The binder covers a largely polar surface of a STAS/SEC14 domain-containing protein from Paenibacillus, formed by two helical stretches and the loops next to them. It is a nanobody, with three variable loops (CDR1, CDR2 and CDR3) set on a framework.

Target sequence: MSTANVLDKQKRIIEIKWIGLPKPEEVDRLTERVLLLRSEFSSPTFKVLVDMRESLVFSKESQARLVEHQRQLRDSGMSHAAIITQKALTTMQLKRSAREAGNDTESHFENADEALGFLQSQA

Starting nanobody: QVQLQESGGGLVQPGGSLRLSCAASGDVSSIINMGWYRQSPGKQRELVATITSRGHINHVYSVKGRFTISRENAKNAWYLQMNSLKPEDTGVYYCHAISRSSPSSWGQGTQVTVSS

Co-folded model of the target and the binder:
Amino acid sequence: MSTANVLDKQKRIIEIKWIGLPKPEEVDRLTERVLLLRSEFSSPTFKVLVDMRESLVFSKESQARLVEHQRQLRDSGMSHAAIITQKALTTMQLKRSAREAGNDTESHFENADEALGFLQSQA
Amino acid sequence: QVQLQESGGGLVQPGGSLRLSCAASGDVSSIINMGWYRQSPGKQRELVATITSRGHINHVYSVKGRFTISRENAKNAWYLQMNSLKPEDTGVYYCHAISRSSPSSWGQGTQVTVSS
């Protein structure tokens, strides 16, 4: 089951873990969860650590919801997203979804510690 | 700084309707996202609906088809039209503004009570 939680309150980092093959409604519910968590930060911006290591390639229908997910996060002040993945197809799918959403905040990593360190170094 | 003031709450019977208003003042041109949230007794605050400055609207599953978020740019106001109200909708409703350049802002809330 995919999850979202506050990873670092002071640096305003929310962790998103995509697990398995999320259905379209699961993507939407995770978006609602992230927006709720984001609402508790007073800063204009927040950051997201996205762990894709246990995710399968999203279906066409779920990818459409992922585009909306990314659009809503960007429009809610997401300034940086660090994506953890080691799979080329998942990486390509995320980059396509980011382009469609107008989301230019992503940086991609294979190593979780590097991804987190990157986010912690951002304002 | 952005200041928010909710209004329009009250007591209503199940099946009834209410229209909540959120008036914004201060640095309103910096607002990029406006949302309605609610907190029911004994529960955590939850998202209800959002509308972005680009016009993208989202309603959570539990209110789809019953609630509608909208904005009136001329008045720097946002609305939540609530139809087919249920006792489960009872709670304090807050508007919340995300700004490009200012801290996020919460209103003080307006009580909605749905009871027979």
């Amino acid at each position: 089951m995919s999850t979202a939680n506050v990873l670092d309150k002071q640096k305003r980092i929310i962790e998103i873990k995509w697990i398995g093959l999320p259905k379209p409604e699961e993507v939407d519910r995770l978006t609602e969860r992230v927006l709720l968590l984001r609402s508790e930060f007073s800063s204009p911006t927040f950051k997201v650590l996205v762990d894709m290591r246990e995710s399968l390639v999203f279906s066409k229908e779920s990818q459409a919801r992922l585009v909306e997910h990314q659009r809503q996060l960007r429009d809610s002040g997401m300034s940086h997203a660090a994506i953890i993945t080691q799979k080329a197809l998942t990486t390509m799918q995320l980059k396509r979804s980011a382009r469609e959403a107008g989301n230019d905040t992503e940086s991609h990593f294979e190593n979780a510690d590097e991804a987190l360190g990157f986010l912690q170094s951002q304002a | 700084q952005v200041q928010l003031q909710e209004s329009g709450g009250g007591l209503v019977q199940p099946g009834g309707s209410l229209r909540l208003s959120c008036a914004a003042s201060g640095d309103v041109s910096s607002i990029i996202n406006m949302g309605w949230y609610r907190q029911s007794p004994g529960k955590q605050r939850e998202l209800v609906a959002t509308i972005t400055s680009r016009g993208h609207i989202n309603h959570v599953y539990s209110v789809k088809g019953r609630f509608t978020i909208s904005r009136e740019n001329a008045k720097n106001a946002w609305y939540l039209q609530m139809n087919s109200l249920k006792p489960e909708d009872t709670g304090v409703y807050y508007c919340h503004a995300i700004s490009r350049s200012s801290p996020s802002s919460w209103g003080q809330g307006t009580q909605v009570t749905v009871s027979s």

Residues are numbered sequentially along each chain, without an antibody numbering scheme. All structures and effects here are computed by a structure prediction model, and none is confirmed by experiment. Mutations are always in the binder. Each mutant is made from, and compared with, the best design so far, called the baseline.

## Mutant 1

Ile32Ala shortens a CDR1 side chain that only grazes the target's Asp75 and Gly77. The modelled interaction is essentially unchanged, and the baseline stays. Alanine keeps a faint contact with Asp75, so the extra carbons of isoleucine probably contribute little here.

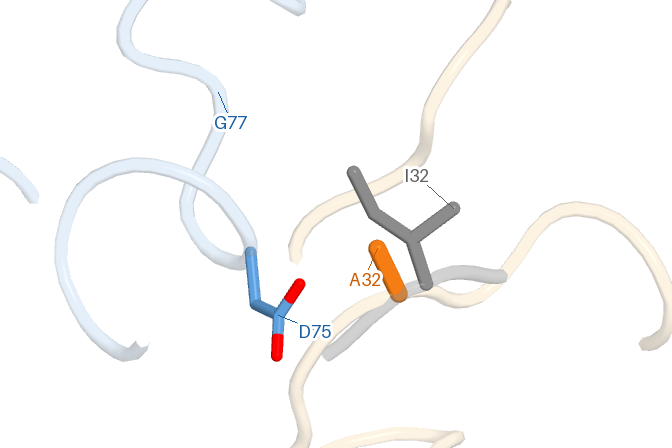
Ile32Ala near target Asp75 and Gly77, with the old side chain gray, the new one orange and target residues blue. In every panel, a dashed line is a polar contact in that particular model; the discussion ignores those that don't recur across predictions.

## Mutant 2

Ile98Asn, Ser99Leu, Ser101Gln and Ser102Thr all fall in CDR3. Ile98 rests against the target's Arg38 and Ser76, while the three serines brush its Pro44. This mutant scores far below the baseline and has no reliable docked position. A polar amide in place of the packed isoleucine is a plausible cause, but the four mutations cannot be separated.

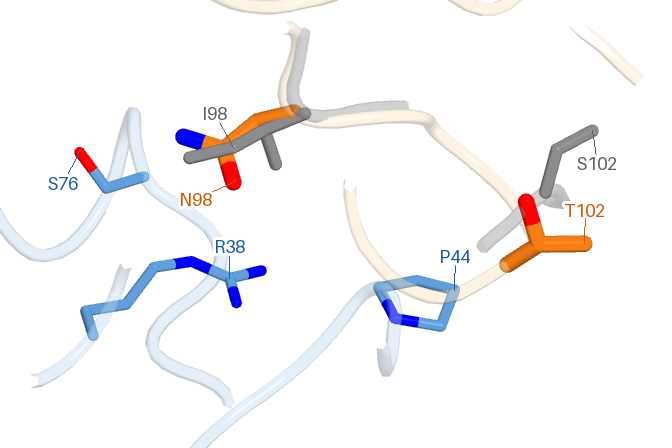
Ile98Asn and Ser102Thr, laid onto the baseline's pose, with target Arg38, Pro44 and Ser76.

## Mutant 3

Ser102Gly removes a CDR3 side chain that scarcely reaches target Pro44. The score is about level, so the mutation is not kept. Glycine lies at the fringe of target Ser42 and Pro44, and the serine hydroxyl seems dispensable.

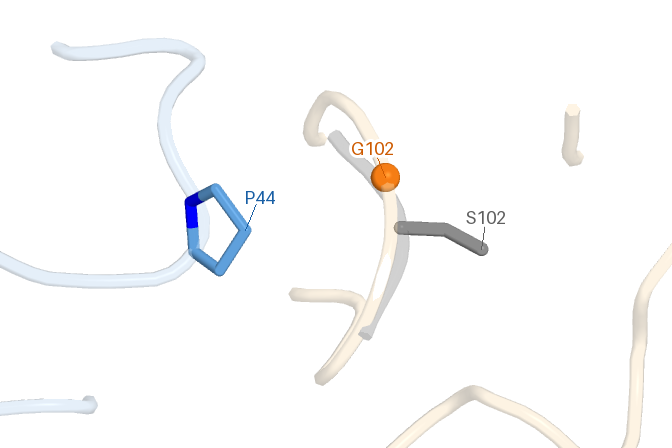
Ser102Gly beside target Pro44.

## Mutant 4

Asn58Thr alters a CDR2 residue that leans on the target's Gln72. The modelled interaction gets stronger, and Thr58 enters the baseline. Threonine forms a hydrogen bond with Gln72, probably because its shorter side chain places a hydroxyl well for the glutamine's amide.

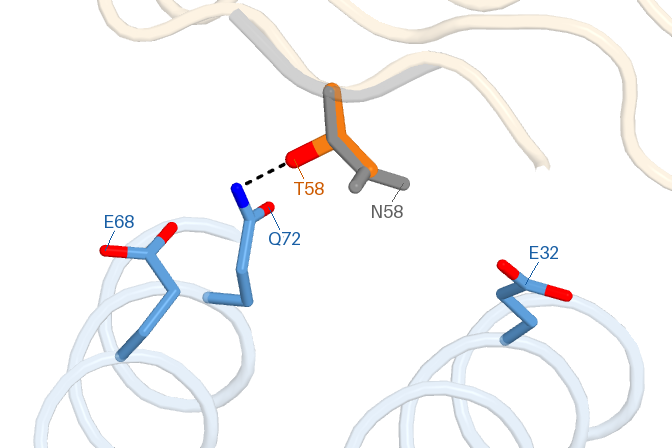
Asn58Thr with target Glu32, Glu68 and Gln72.

## Mutant 5

Asn33Lys, Thr50Arg, Pro103Ala and Ser104Gly span all three loops. Asn33 hydrogen-bonds to target Ser76, while Thr50 and Pro103 lightly touch target Gln72 and Ser42, respectively. Ser104 hydrogen-bonds to the backbone of target Phe41 and Ser42.

The combination is computed to be highly unfavorable, and no trustworthy complex emerges. Two long, positive side chains may crowd the interface, or alanine and glycine may leave CDR3 too flexible.

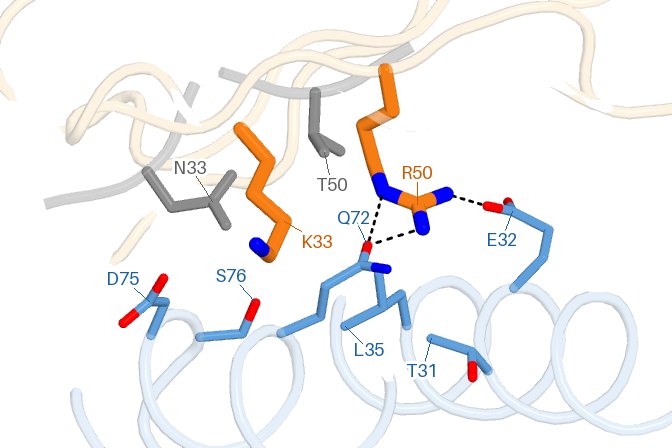
Asn33Lys and Thr50Arg with target residues including Glu32, Gln72, Asp75 and Ser76.

## Mutant 6

Asn33Tyr, Thr50Val, Thr58Val and Ile98Leu come together. Asn33 and Thr58 hydrogen-bond to target Ser76 and Gln72, Thr50 skims Gln72, and Ile98 meets target Arg38 and Ser76. The mutant badly underperforms in silico, with its placement uncertain. Valine resembles threonine in shape but lacks the hydroxyl, so lost hydrogen bonding may contribute, as may the bulk of tyrosine.

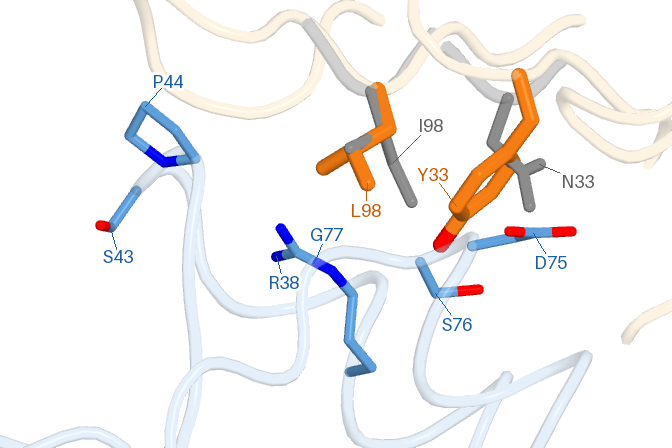
Asn33Tyr and Ile98Leu, laid onto the baseline's pose, near target Arg38, Asp75 and Ser76.

## Mutant 7

Ile98Val trims one carbon from the side chain lying against target Arg38 and Ser76. The modelled interaction gets weaker. Valine still meets both residues, and binder Thr52 even gains a hydrogen bond to target Asp75, so the contacts alone do not explain the loss. Isoleucine may simply fill the space more snugly.

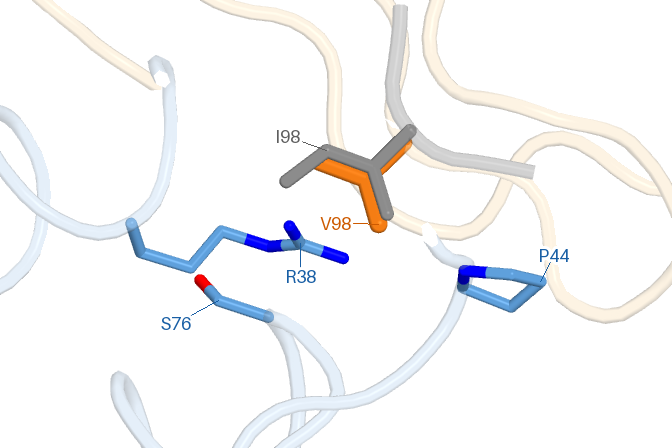
Ile98Val with target Arg38, Pro44 and Ser76.

## Mutant 8

Asn33Ile, Thr58Tyr, Ile98Gly and Ser104Glu replace residues that engage target Ser76, Gln72, the Arg38–Ser76 pair and the Phe41–Ser42 backbone, respectively. By the score, the result is far inferior, and the model cannot place the binder with confidence. Glycine removes the packing side chain at 98 and isoleucine cannot supply the hydrogen bond at 33, but no single mutation can be blamed.

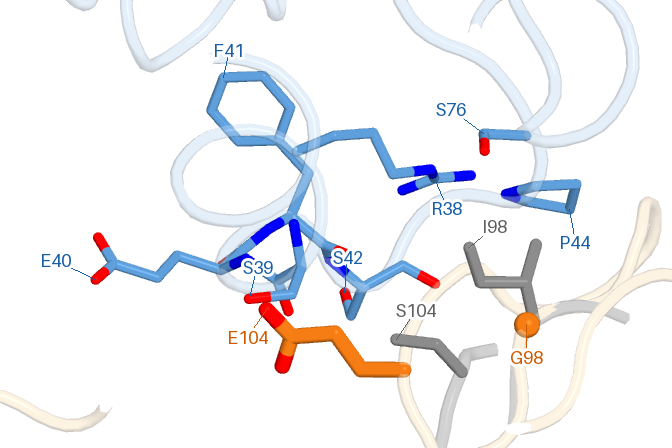
Ser104Glu and Ile98Gly, laid onto the baseline's pose, near target Arg38, Phe41, Ser42 and Ser76.

## Mutant 9

Ile98Arg, Ser99Arg, Arg100Ala and Pro103Leu rework CDR3. Ile98 sits against target Arg38 and Ser76, and the others only skirt target Pro44 or Ser42. The score falls far below the baseline's, and no dependable pose remains. Arginine at 98 could repel the target's Arg38, and losing the proline could reshape the loop.

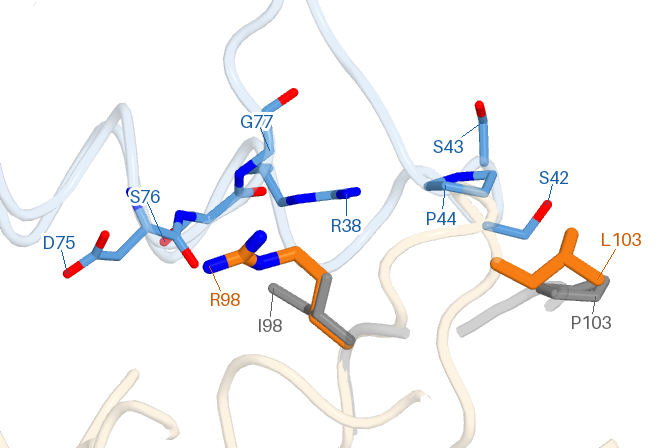
Ile98Arg and Pro103Leu, laid onto the baseline's pose, near target Arg38, Ser42 and Pro44.

## Mutant 10

The mutations are Ile32Arg, Arg54Asp, Thr58Phe and Ser99Leu. Ile32 grazes target Asp75 and Gly77, Arg54 sits near the like-charged target Arg74, Thr58 hydrogen-bonds to target Gln72, and Ser99 brushes target Pro44. The modelled interaction gets much stronger, and all four pass into the baseline.

Phe58 spreads across the target's Asp28, Thr31, Glu32 and Gln72, a reminder that polar residues have carbon atoms on which a ring can rest. Asp54 forms a salt bridge with target Arg74, though it also lies near the negative Asp75. Arg32 presses on target Asp75 and Gly77, while Leu99 stays marginal. Elsewhere, binder Thr50 gains a hydrogen bond to Gln72, Pro103 settles against target Ser42, and Asn33 loses its bond to target Ser76. Broader packing and the charge pair are both plausible contributors.

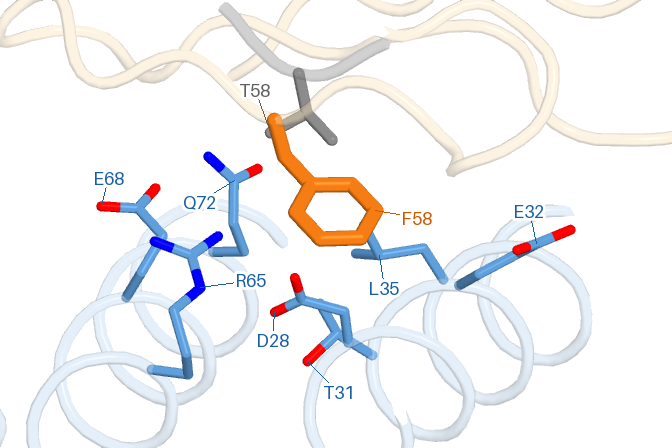
Thr58Phe with target residues including Asp28, Thr31, Glu32 and Gln72.

## Mutant 11

Asn33Gln, Ser53Asn, Ile98Leu and Ser101Gly are combined. In this baseline Asn33 rests on target Asp75 and Ser53 hydrogen-bonds to it. Ile98 contacts target Arg38 and Ser76, and Ser101 is just within reach of target Pro44. The set is computed to be strongly unfavorable.

Gln33 gains a hydrogen bond to Ser76 and Gly101 stays peripheral, but Asn53 has no steady partner and Leu98 loses Arg38. Binder Arg32 also gives up its packing, and Thr50 its hydrogen bond. These scattered losses probably outweigh the one new bond.

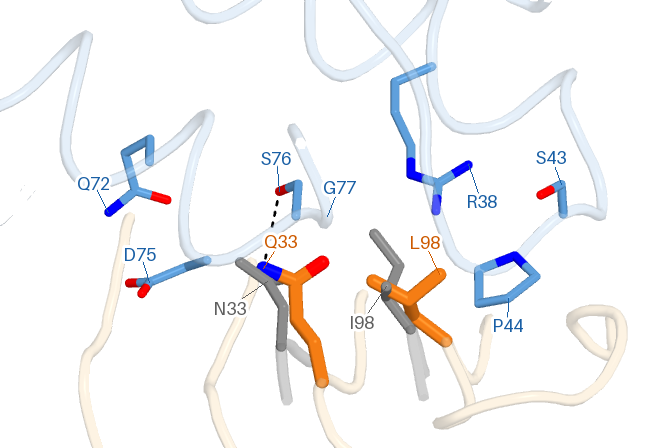
Ile98Leu and Asn33Gln near target Arg38, Asp75 and Ser76.

## Mutant 12

Phe58Lys puts a flexible, positive side chain in place of the ring covering target Asp28, Thr31, Glu32 and Gln72. It underperforms the baseline in silico. Lysine contacts only Gln72 and forms no salt bridge with the nearby acids, while binder Thr50 loses its hydrogen bond to Gln72. This patch appears to reward coverage more than opposite charge.

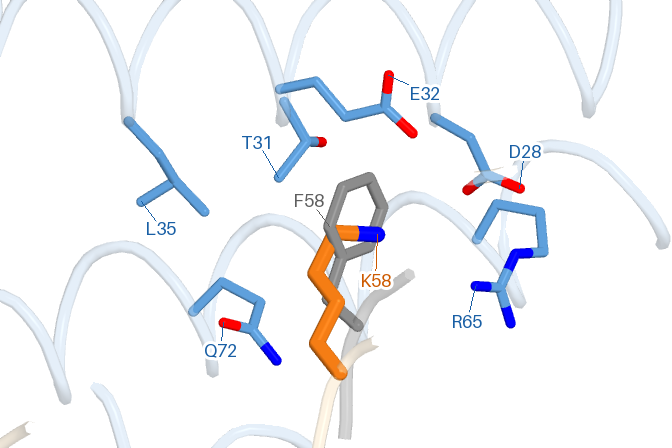
Phe58Lys with target residues including Asp28, Thr31, Glu32 and Gln72.

## Mutant 13

Pro103Tyr changes a CDR3 residue nestled against target Ser42. The mutant scores far below the baseline, and its docking becomes unreliable. This time a single mutation is responsible. Proline may hold the loop in a useful shape, or tyrosine may be too large for the space.

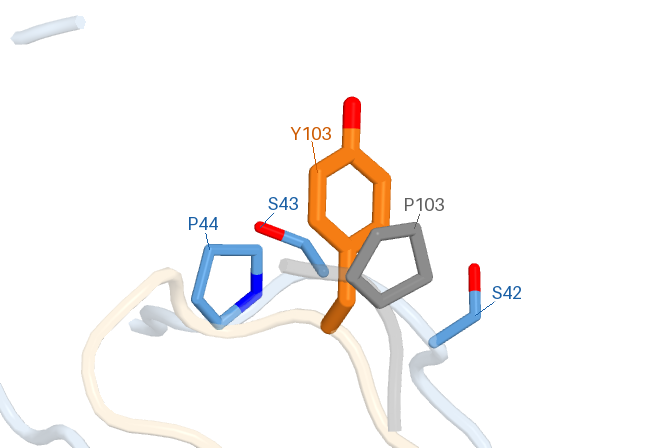
Pro103Tyr, laid onto the baseline's pose, with target Ser42, Ser43 and Pro44.

## Mutant 14

Arg32Ile and Asp54Arg restore two starting residues, alongside Ser102Ala and Ser104Pro. Arg32 lies on target Asp75 and Gly77, and Asp54 pairs with target Arg74. Ser102 grazes target Ser42 and Pro44, while Ser104 packs against Ser42 and shares a backbone hydrogen bond with it. The mutant is superior by the score and becomes the baseline.

Ile32 now rests on Asp75. Arg54 forms a salt bridge with Asp75 and lies against Arg74 despite their like charges. Pro104, which has no backbone NH to donate, packs against target Ser42 and Ser43, and Ala102 stays marginal. Binder Asn33 and Thr52 gain hydrogen bonds to target Ser76 and Asp75. On the other side, Pro103 loosens from Ser42 and binder Glu46 comes near the like-charged target Glu32.

A stiffer CDR3 may help, although no mutation is isolated. The reversions also suggest that mutant 10 owed much to Phe58.

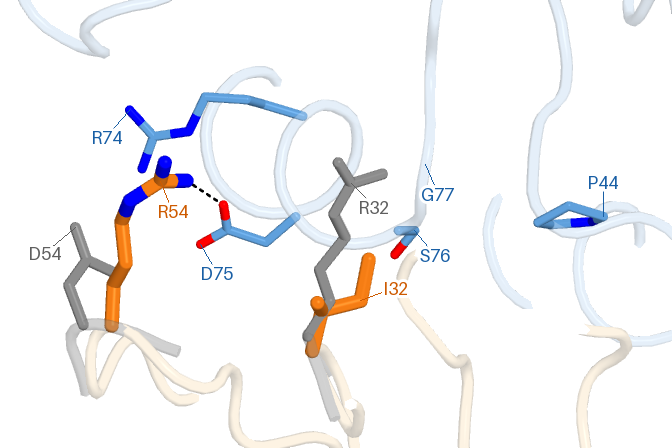
Arg32Ile and Asp54Arg near target Arg74, Asp75 and Gly77.

## Mutant 15

Here the mutations are Ser53Asn, Ile98Leu, Leu99Pro and Ala102Ser. Ser53 now has no stable target contact, Ile98 meets target Arg38 and Ser76, and the other two skim target Pro44. The modelled interaction gets weaker. Leu98 keeps both partners and adds Pro44, and the other positions contact much as before, so the contacts offer no clear explanation. Leucine's different branching or a proline-induced bend might be responsible.

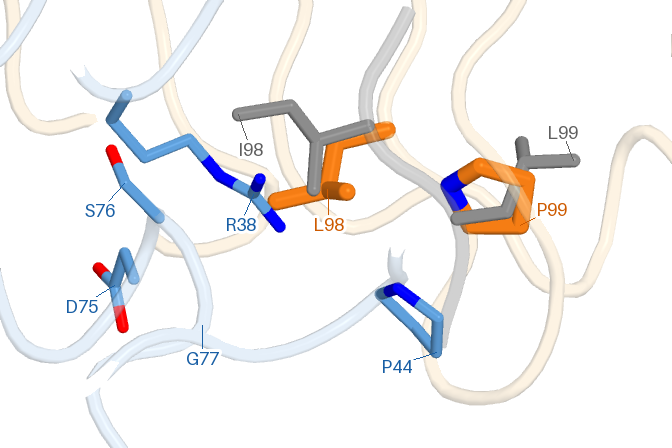
Ile98Leu and Leu99Pro near target Arg38, Pro44 and Ser76.

## Mutant 16

Ile32Leu, His96Pro, Ile98Thr and Ser101Ile affect CDR1 and CDR3. Ile32 packs against target Asp75, His96 against Ser39, and Ile98 against Arg38 and Ser76, while Ser101 hardly reaches Pro44. In silico this mutant underperforms by a wide margin, with no convincing pose. Proline could disrupt the strand leading into CDR3, and threonine makes position 98 smaller and more polar.

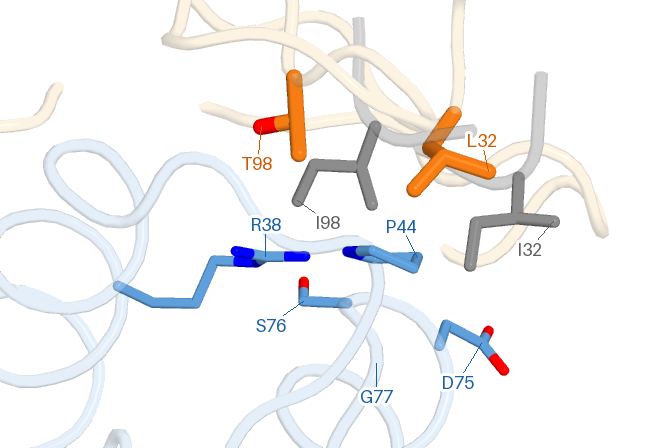
Ile98Thr and Ile32Leu, laid onto the baseline's pose, near target Arg38, Asp75 and Ser76.

## Mutant 17

Ile32Tyr, Ile57Gln, Ser101Tyr and Pro103Ser are introduced together. Ile32 rests on target Asp75. Ile57 lightly touches target Glu68 and Gln72, as Ser101 does Pro44 and Pro103 does Ser42. The result is inferior by the score.

Neither the tyrosines nor the glutamine finds a new partner, although Ser103 hydrogen-bonds to the backbone of Ser42. The contacts do not account for the decline. Losing proline's rigidity would fit the other mutants at 103, but remains an inference.

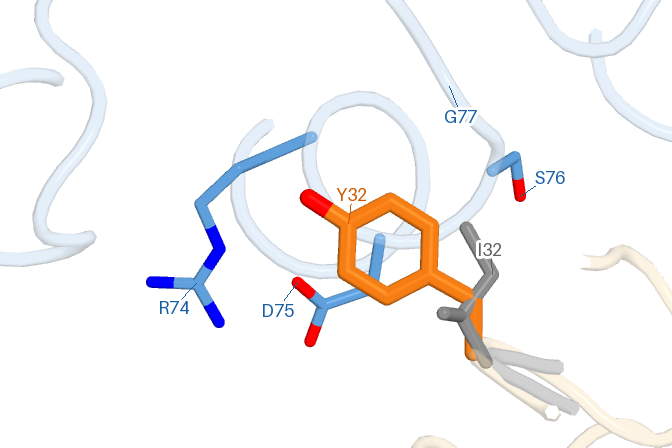
Ile32Tyr with target Arg74, Asp75, Ser76 and Gly77.

## Mutant 18

Ile57Val shortens a CDR2 residue at the edge of target Glu68 and Gln72. The effect is computed to be about neutral, and the baseline stands. Valine makes the same faint contacts, suggesting that the extra carbon matters little.

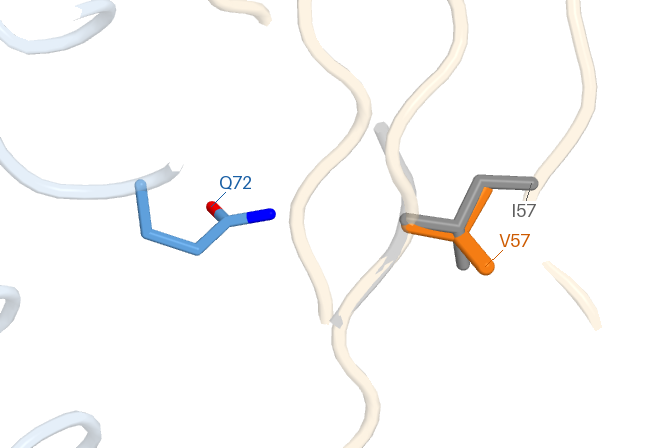
Ile57Val near target Gln72.

## The resulting design

The best design is mutant 14. It scores far above the starting nanobody and has a confidently predicted interface. Its net mutations are Asn58Phe, Ser99Leu, Ser102Ala and Ser104Pro.

Final nanobody: QVQLQESGGGLVQPGGSLRLSCAASGDVSSIINMGWYRQSPGKQRELVATITSRGHIFHVYSVKGRFTISRENAKNAWYLQMNSLKPEDTGVYYCHAILRSAPPSWGQGTQVTVSS

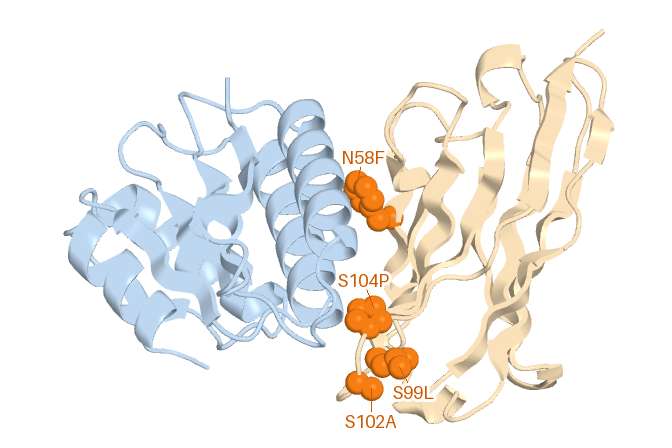
The final complex, with the target pale blue, the binder pale orange and side chains that differ from the start as orange spheres.

## What this target wants

The predictions favor close packing against this polar surface. At binder position 58, they favor phenylalanine across target Asp28, Thr31, Glu32 and Gln72. At 98, they favor isoleucine against target Arg38 and Ser76: every mutant that replaces it scores lower, though only valine is tested alone. Prolines at 103 and 104 suit the target's loop around Ser42, with firmer evidence for 103. Binder Tyr37, Leu47, Val60, His96 and Trp106 cover the helix running from target Glu32 to Ser39, but their individual contributions are untested.

On the other helix, the best model uses short polar side chains for hydrogen bonds: binder Asn33 to target Ser76, Thr50 to Gln72, and Thr52 to Asp75. Binder His56 adds packing against target Arg71. Position 54 can apparently carry either charge, since target Arg74 and Asp75 offer a partner for each.

Small side-chain trims at 32, 57 and 102 make little predicted difference. The predictions argue against lysine at 58, a smaller side chain at 98 and tyrosine at 103, and they call for caution when replacing several interface residues at once.